# Mutations in a minibinder against a Roadblock/LC7 protein

The target was a bacterial Roadblock/LC7 domain-containing protein.

Target sequence: MTDSRDVDSNKLNLQQHQAERIKAIIVRLHKELRANLVLLINRSGQPVVTVGNESDMDCVALASLAAANLAATDGLANVVGEKEFSVLVHQGRRHSLFISDLLKRFSLVVVFDASMSLGLVRYRCKRTGFLLEDVLRSFQHEEKPAPPPDHPHFSDEELEELLGNIGP

Starting binder sequence: VKYMTKAEIKRLVGGLYMQLAAAARRFPAENPGASDEEVEAVRAVVREVRDVTNGILANLDTLPPDN

Here is the predicted structure of the unmutated complex.
């Protein structure tokens, strides 16, 4: 193949169209719910798409804690024999929070006014999740991962100690 | 708007994982009828959560200092 530039350019254009579709889906959800914030994040809490008022929220804390919470909740669902991905809804005084898993690769996080109909929010977020999963399934863009630390925070050895498993 | 420090976020993220690991450690004793496959499935979940936790903590380490 002597035309690697042409192949790379075509691949980039396809990824740009898919990224634009993902952004448009999220922008539509933000508008339909009049949400304060809509995030699409990866498993490490890195934002892929952000729509809404970032200055009024601690987005780093939100993304990090949402990613951790969903991972733990998926673990609990698996223990009780559930195969469905967890949807978390937290109702607060002024704001409510919707978190759902997408393909075990991403999370959709929505912050909305507590006065919104929860039924409408759940319906719109569920449909948005299906639309996003459809696009993300064919989307081969990988975000640049953070460089691995020299020493991971929780090693395999530490996990085995915590579980009480000394090995086979 | 009140912002959490990265240290506070890391303590909560790591703490959640450790609580899950502790529960998984107790699972065989609390569920003596569980098969070896069921016990291993629970342990596999904890390993996956550990990996996600490490990724979150590593990402936080790449961000600018709180102050």

All structures and effects on binding described here were predicted by computation, not measured.

## I56→F

In the starting design, which served as the first baseline, I56 on the binder's second helix sat against target S44, S64, A67 and A68. Changing it to phenylalanine gave a far poorer predicted binder, and the baseline stood.

The mutant could not be placed reliably on the target, so its contacts were unknown. An aromatic ring may have been too bulky to fit so close to these small residues.

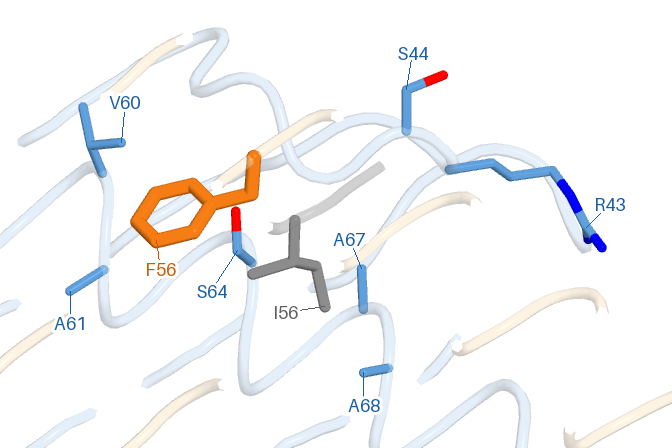
Binder I56→F near target S44, S64, A67 and A68, with the old side chain in gray, the new in orange and target residues in blue. Throughout, dashed lines are the polar contacts of just the one model drawn; only those that persist from model to model count as bonds in the text.

## R25→V

R25, on the binder's first helix, touched target L163. With valine there, the mutant was expected to bind about as well as the baseline, and arginine was retained.

V25 met target L162 instead. Binder V46, R50 and N54 gained contacts while Y17 and A21 lost some, so the changes may have offset one another.

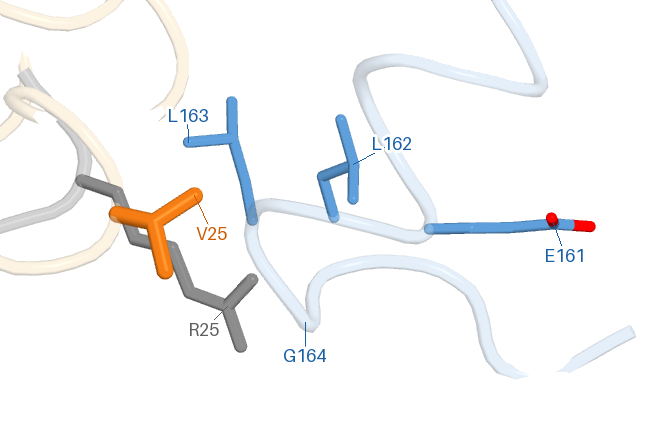
Binder R25→V beside target L162 and L163.

## P28→F and V45→H

This mutant put phenylalanine at P28, a first-helix residue with no consistent target contact, and histidine at V45, which lay on the second helix against target G75 and N78. It was a better predicted binder and became the baseline.

F28 reached target I166. H45 rested against target D74 and G75 and hydrogen-bonded to the backbone of A72 and G75. Small residues leave their backbone accessible, which could suit histidine, but this comparison could not divide the credit between the mutations.

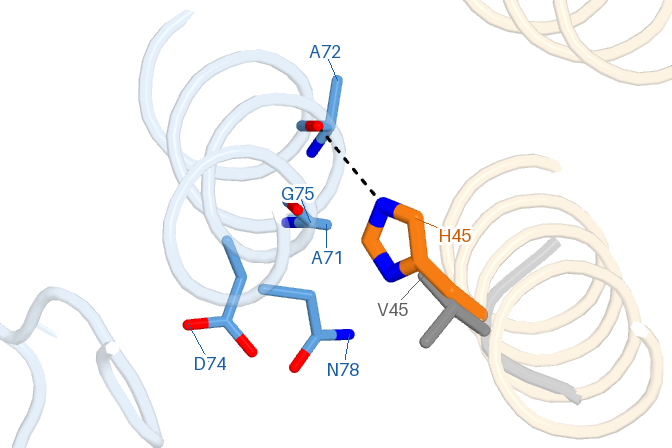
Binder V45→H with target A72, D74, G75 and N78.

## V49→W

One turn along the second helix, binder V49 contacted target A72. Tryptophan here was expected to make a weaker binder and was not adopted.

W49 touched both A71 and A72 of the target, so the contacts alone did not explain the decline. Its large indole ring may have been awkward to accommodate between closely packed helices.

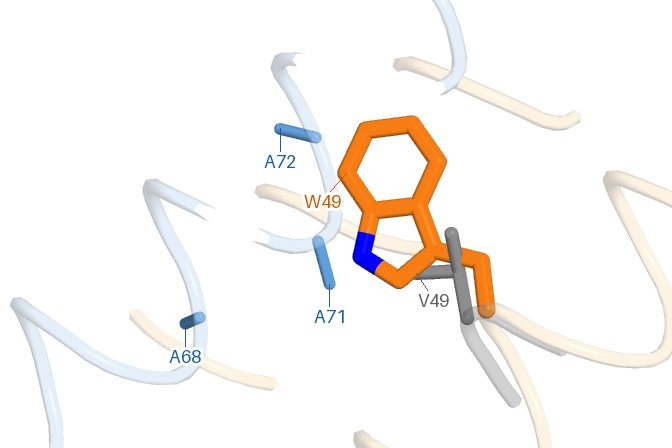
Binder V49→W opposite target A68, A71 and A72.

## L16→I

L16, on the binder's first helix, lay against target A68 and A72. Replacing it with isoleucine left predicted binding essentially unchanged, and the baseline kept leucine.

I16 touched only A68, while binder V13 picked up target S64. Moving the side chain's branch nearer the backbone apparently redistributed the packing without a net benefit.

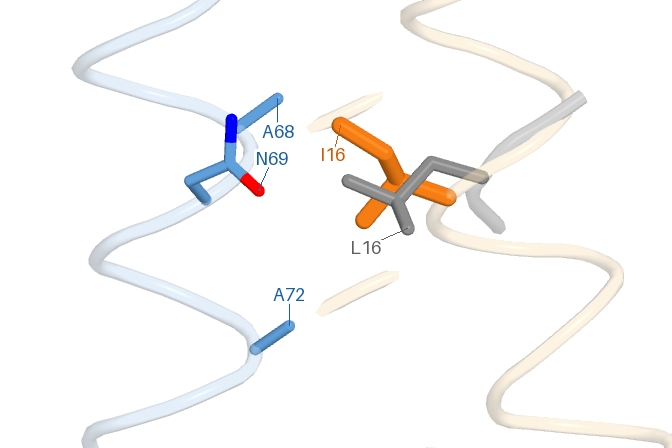
Binder L16→I near target A68, N69 and A72.

## I9→V and I56→F

Two binder isoleucines changed together. I9, on the first helix against target V60 and A61, became valine, while I56, against target S44, S64, A67 and A68, became phenylalanine. The result was a much poorer predicted binder, and neither mutation was kept.

Again, no trustworthy arrangement of the complex emerged. I56→F had done the same alone and was the likely cause, leaving the effect of I9→V unknown.

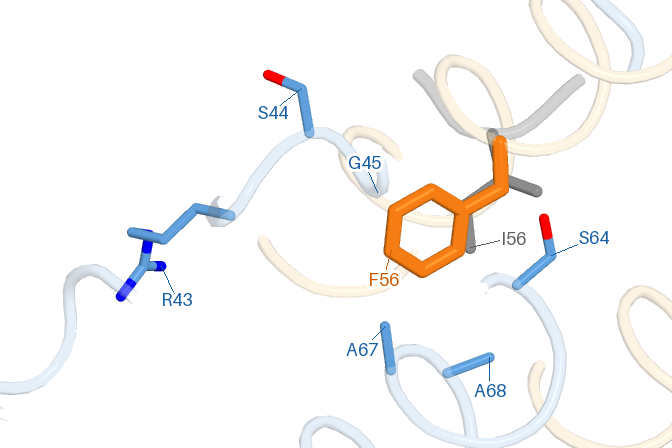
Binder I56→F among target S44, S64, A67 and A68.

## I56→V

The same I56 was next shortened to valine, removing one carbon from the side chain that spanned the target's serines and alanines. This mutant was expected to be a weaker binder, so isoleucine stayed.

V56 still reached target S44 and S64 but no longer A67 or A68. New contacts from binder V49 and A58 evidently did not compensate. With both a larger and a smaller replacement faring worse, the site appeared selective for size and shape.

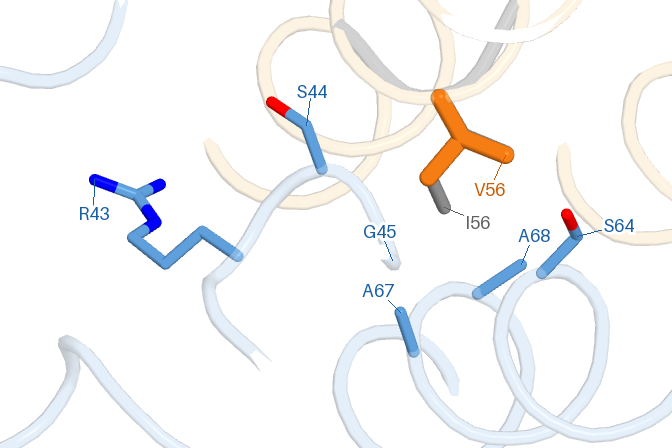
Binder I56→V with target S44, S64, A67 and A68.

## L20→Q

On the binder's first helix, L20 had no persistent target contact in the baseline. Its mutation to glutamine produced a better predicted binder, which became the new baseline.

Q20 settled against target A72, as did binder H45. Glutamine can pack through its methylene groups while leaving its amide exposed to water, which may have suited a partly buried position. No new hydrogen bond to the target appeared.

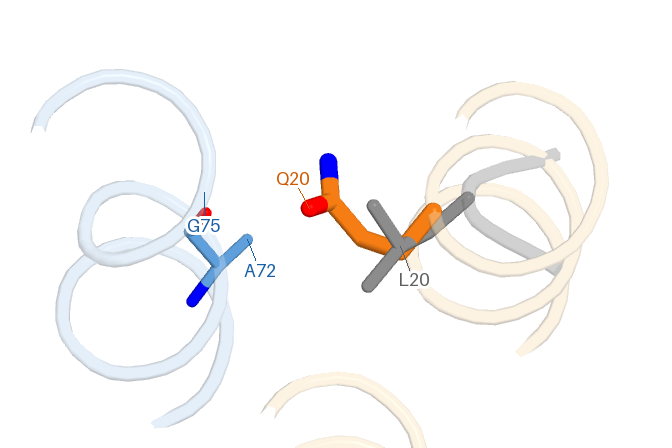
Binder L20→Q beside target A72 and G75.

## Y3→R and M4→S

In the binder's N-terminal loop, Y3 hydrogen-bonded to the backbone of target S55 and lay against M57 and D58. Binder M4 touched target A61 and made a backbone hydrogen bond to D58. With arginine and serine in their respective places, the mutant was expected to be a far weaker binder and was dropped.

R3 found no lasting partner, and S4 hydrogen-bonded to D58 without reaching A61. Although arginine might seem suited to this acidic stretch, the lost packing probably mattered more. Neither mutation was tested alone.

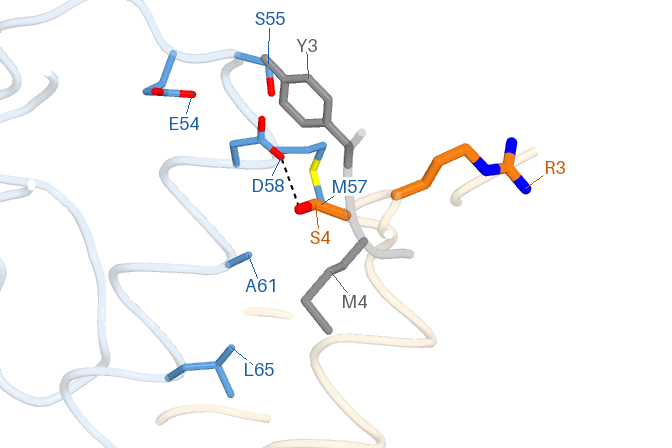
Binder Y3→R and M4→S near target S55, M57, D58 and A61.

## A58→Q

Late in the second helix, binder A58 only grazed target A146 and H153. The glutamine mutant was a comparable predicted binder, leaving the baseline as it was.

Q58 merely brushed target P149 and H153. The position seemed too peripheral for a longer side chain to add much.

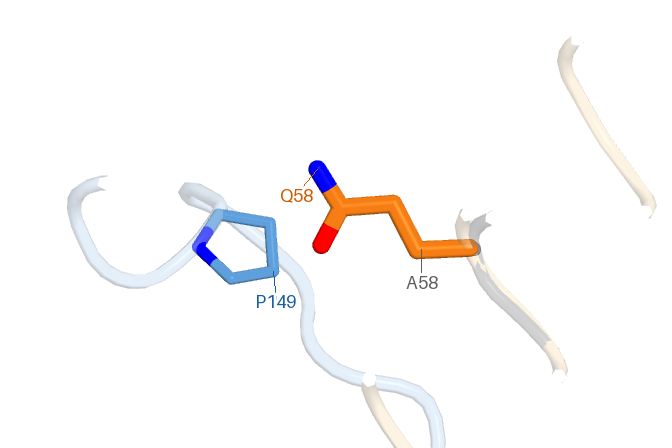
Binder A58→Q near target P149.

## N54→V

N54, on the binder's second helix, both rested against target F154 and hydrogen-bonded to its backbone. Substituting valine made a far poorer predicted binder, and asparagine was retained.

The binder shifted on the target, leaving V54 in only faint contact with target L162. Binder Y17 lost target F154, and binder R43 lost both target L163 and its salt bridge to E160. Valine's side chain cannot hydrogen-bond, which suggested that the asparagine amide had helped hold this whole region in register.

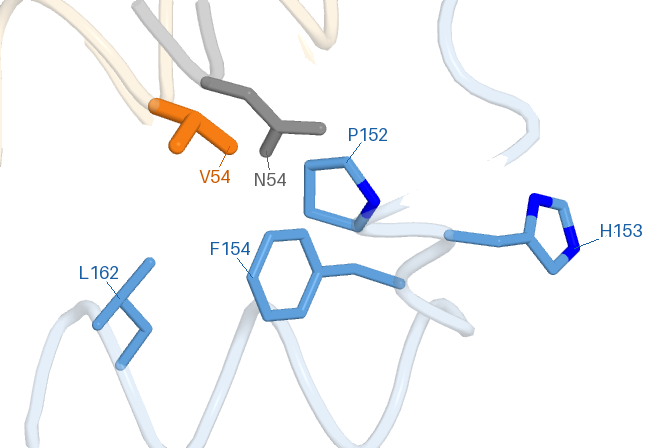
Binder N54→V with target P152, H153, F154 and L162.

## L16→I alongside Q20

Isoleucine was tried again at binder position 16, where leucine now touched target A68, N69 and A72. This time the mutant was expected to be a stronger binder, and it took over as the baseline.

As before, I16 contacted only A68 and binder V13 gained target S64, so the contacts did not account for the different outcome. The baseline had since acquired Q20, one turn away, whose contact with A72 may have made leucine's reach dispensable.

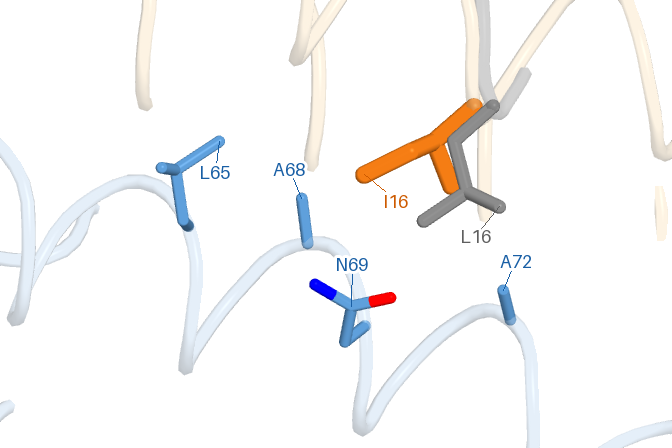
Binder L16→I facing target L65, A68, N69 and A72.

## I9→R and E48→K

Binder I9, which covered target V60 and A61, became arginine, and E48, which formed a salt bridge from the second helix to target R43, became lysine. A much weaker binder was predicted, and both mutations were discarded.

R9 kept the old contacts and paired with target D58, while K48 paired with target D74. However, the bridge to target R43 was gone, and binder V13 lost target A68. Burying charge at position 9 or placing lysine near the target arginine could each have outweighed the new salt bridges.

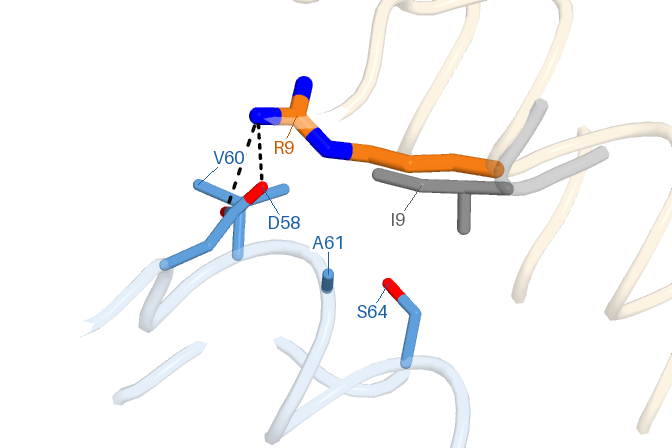
Binder I9→R beside target D58, V60 and A61.

## Y17→V

From the first helix, binder Y17 spanned the hydrophobic target residues F154, L159 and L162. The valine mutant was a far poorer predicted binder and was set aside.

V17 reached only F154. Binder M18 also lost target F154, F28 lost target I166, and N54 lost a hydrogen bond to the backbone of target H153. The large tyrosine ring probably supported this stretch of the target in a way valine could not.

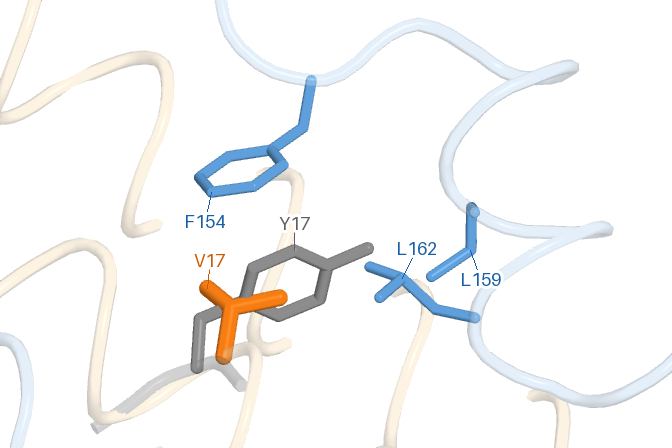
Binder Y17→V with target F154, L159 and L162.

## L12→Q and L57→F

L12, on the binder's first helix against target L65, became glutamine, and L57, on the second against target H153 and F154, became phenylalanine. Together they were expected to make a stronger binder, and both entered the baseline.

Q12 only skimmed L65, whereas F57 kept both neighbors. Binder V49 gained target A71, and binder D61 lost its hydrogen bond to target H153. An aromatic ring may have fitted well beside the target's histidine and phenylalanine, but neither mutation's contribution was isolated.

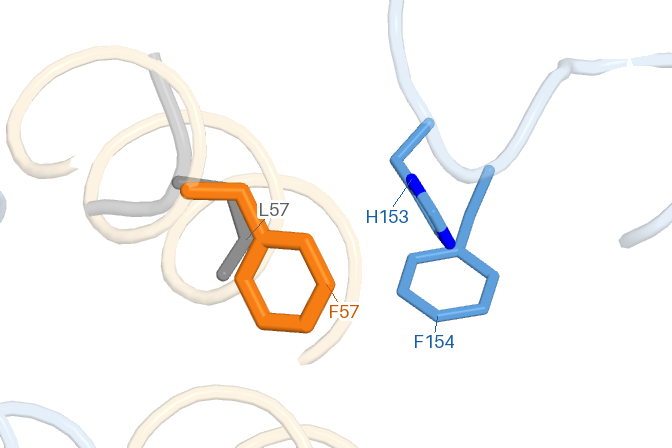
Binder L57→F next to target H153 and F154.

## L63→E

In the binder's C-terminal loop, L63 leaned on target V60. Glutamate in its place gave a poorer predicted binder, so leucine remained.

E63 hardly reached V60. A carboxylate favors water over a nonpolar surface, so the mutation probably cost a useful hydrophobic contact.

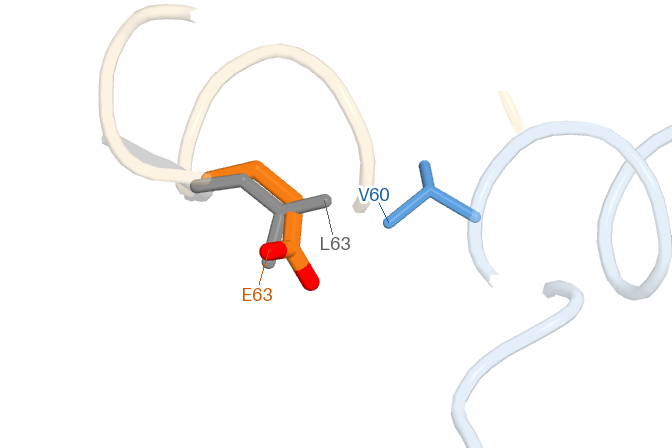
Binder L63→E near target V60.

## H45→F

Binder H45, on the second helix, lay against target A72 and G75 and hydrogen-bonded to the A72 backbone. Its phenylalanine mutant was expected to be a weaker binder and was not carried forward.

F45 kept the packing but lacked the hydrogen bond, and binder V49 lost target A71. A ring alone seemed insufficient, pointing to a role for histidine's polar nitrogens, which the original valine had also lacked.

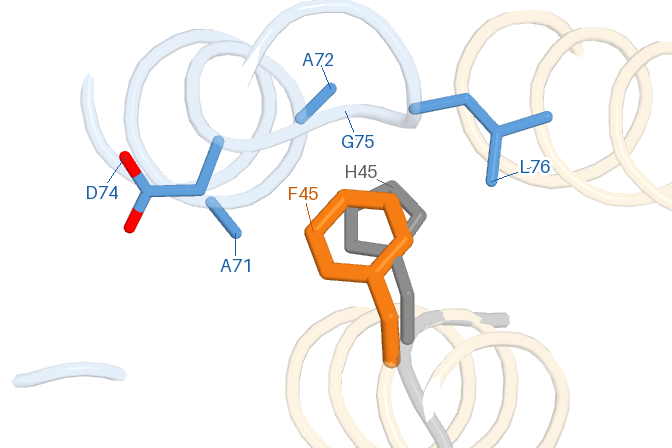
Binder H45→F with target A71, A72 and G75.

## The resulting design

The best design carried L12→Q, L16→I, L20→Q, P28→F, V45→H and L57→F. It was a far better predicted binder than the start, and its interface was modelled with confidence.

Final sequence: VKYMTKAEIKRQVGGIYMQQAAAARRFFAENPGASDEEVEAVRAHVREVRDVTNGIFANLDTLPPDN

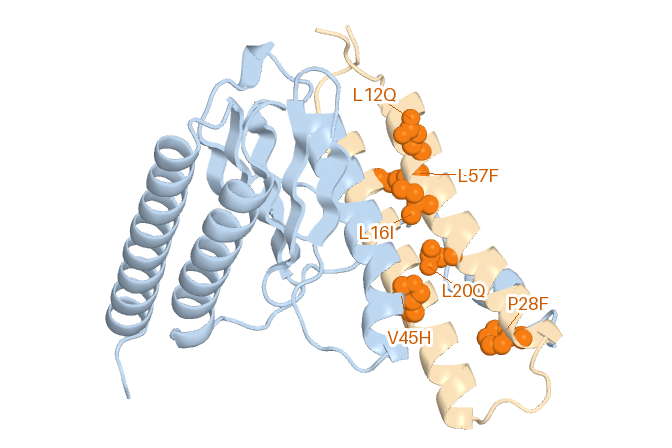
The final complex, with the target in pale blue, the binder in pale orange and side chains that differ from the start as orange spheres.

## What this target wants from a binder

Along the target helix from V60 to G75, the predictions favored closely fitted side chains. Binder position 56 preferred isoleucine to valine or phenylalanine, and position 49 preferred valine to tryptophan. Near target A72, they favored a hydrogen-bonding histidine at binder position 45 and glutamine at 20, with isoleucine at 16 helping only once Q20 was present.

Around target H153, F154 and L162, they favored a large aromatic residue at binder position 17 and an amide able to bond to the target backbone at 54. Phenylalanine at 57 was favored in combination with glutamine at 12. The substitutions tried at 25 and 58 made little difference.

Elsewhere, the predictions supported keeping binder Y3, M4, I9 and L63 against target M57 to A61, and binder E48 opposite target R43, although all but L63 were tested only in double mutants. They argued against crowding the target's small residues, removing hydrogen bonds to its backbone and trading hydrophobic packing for charge.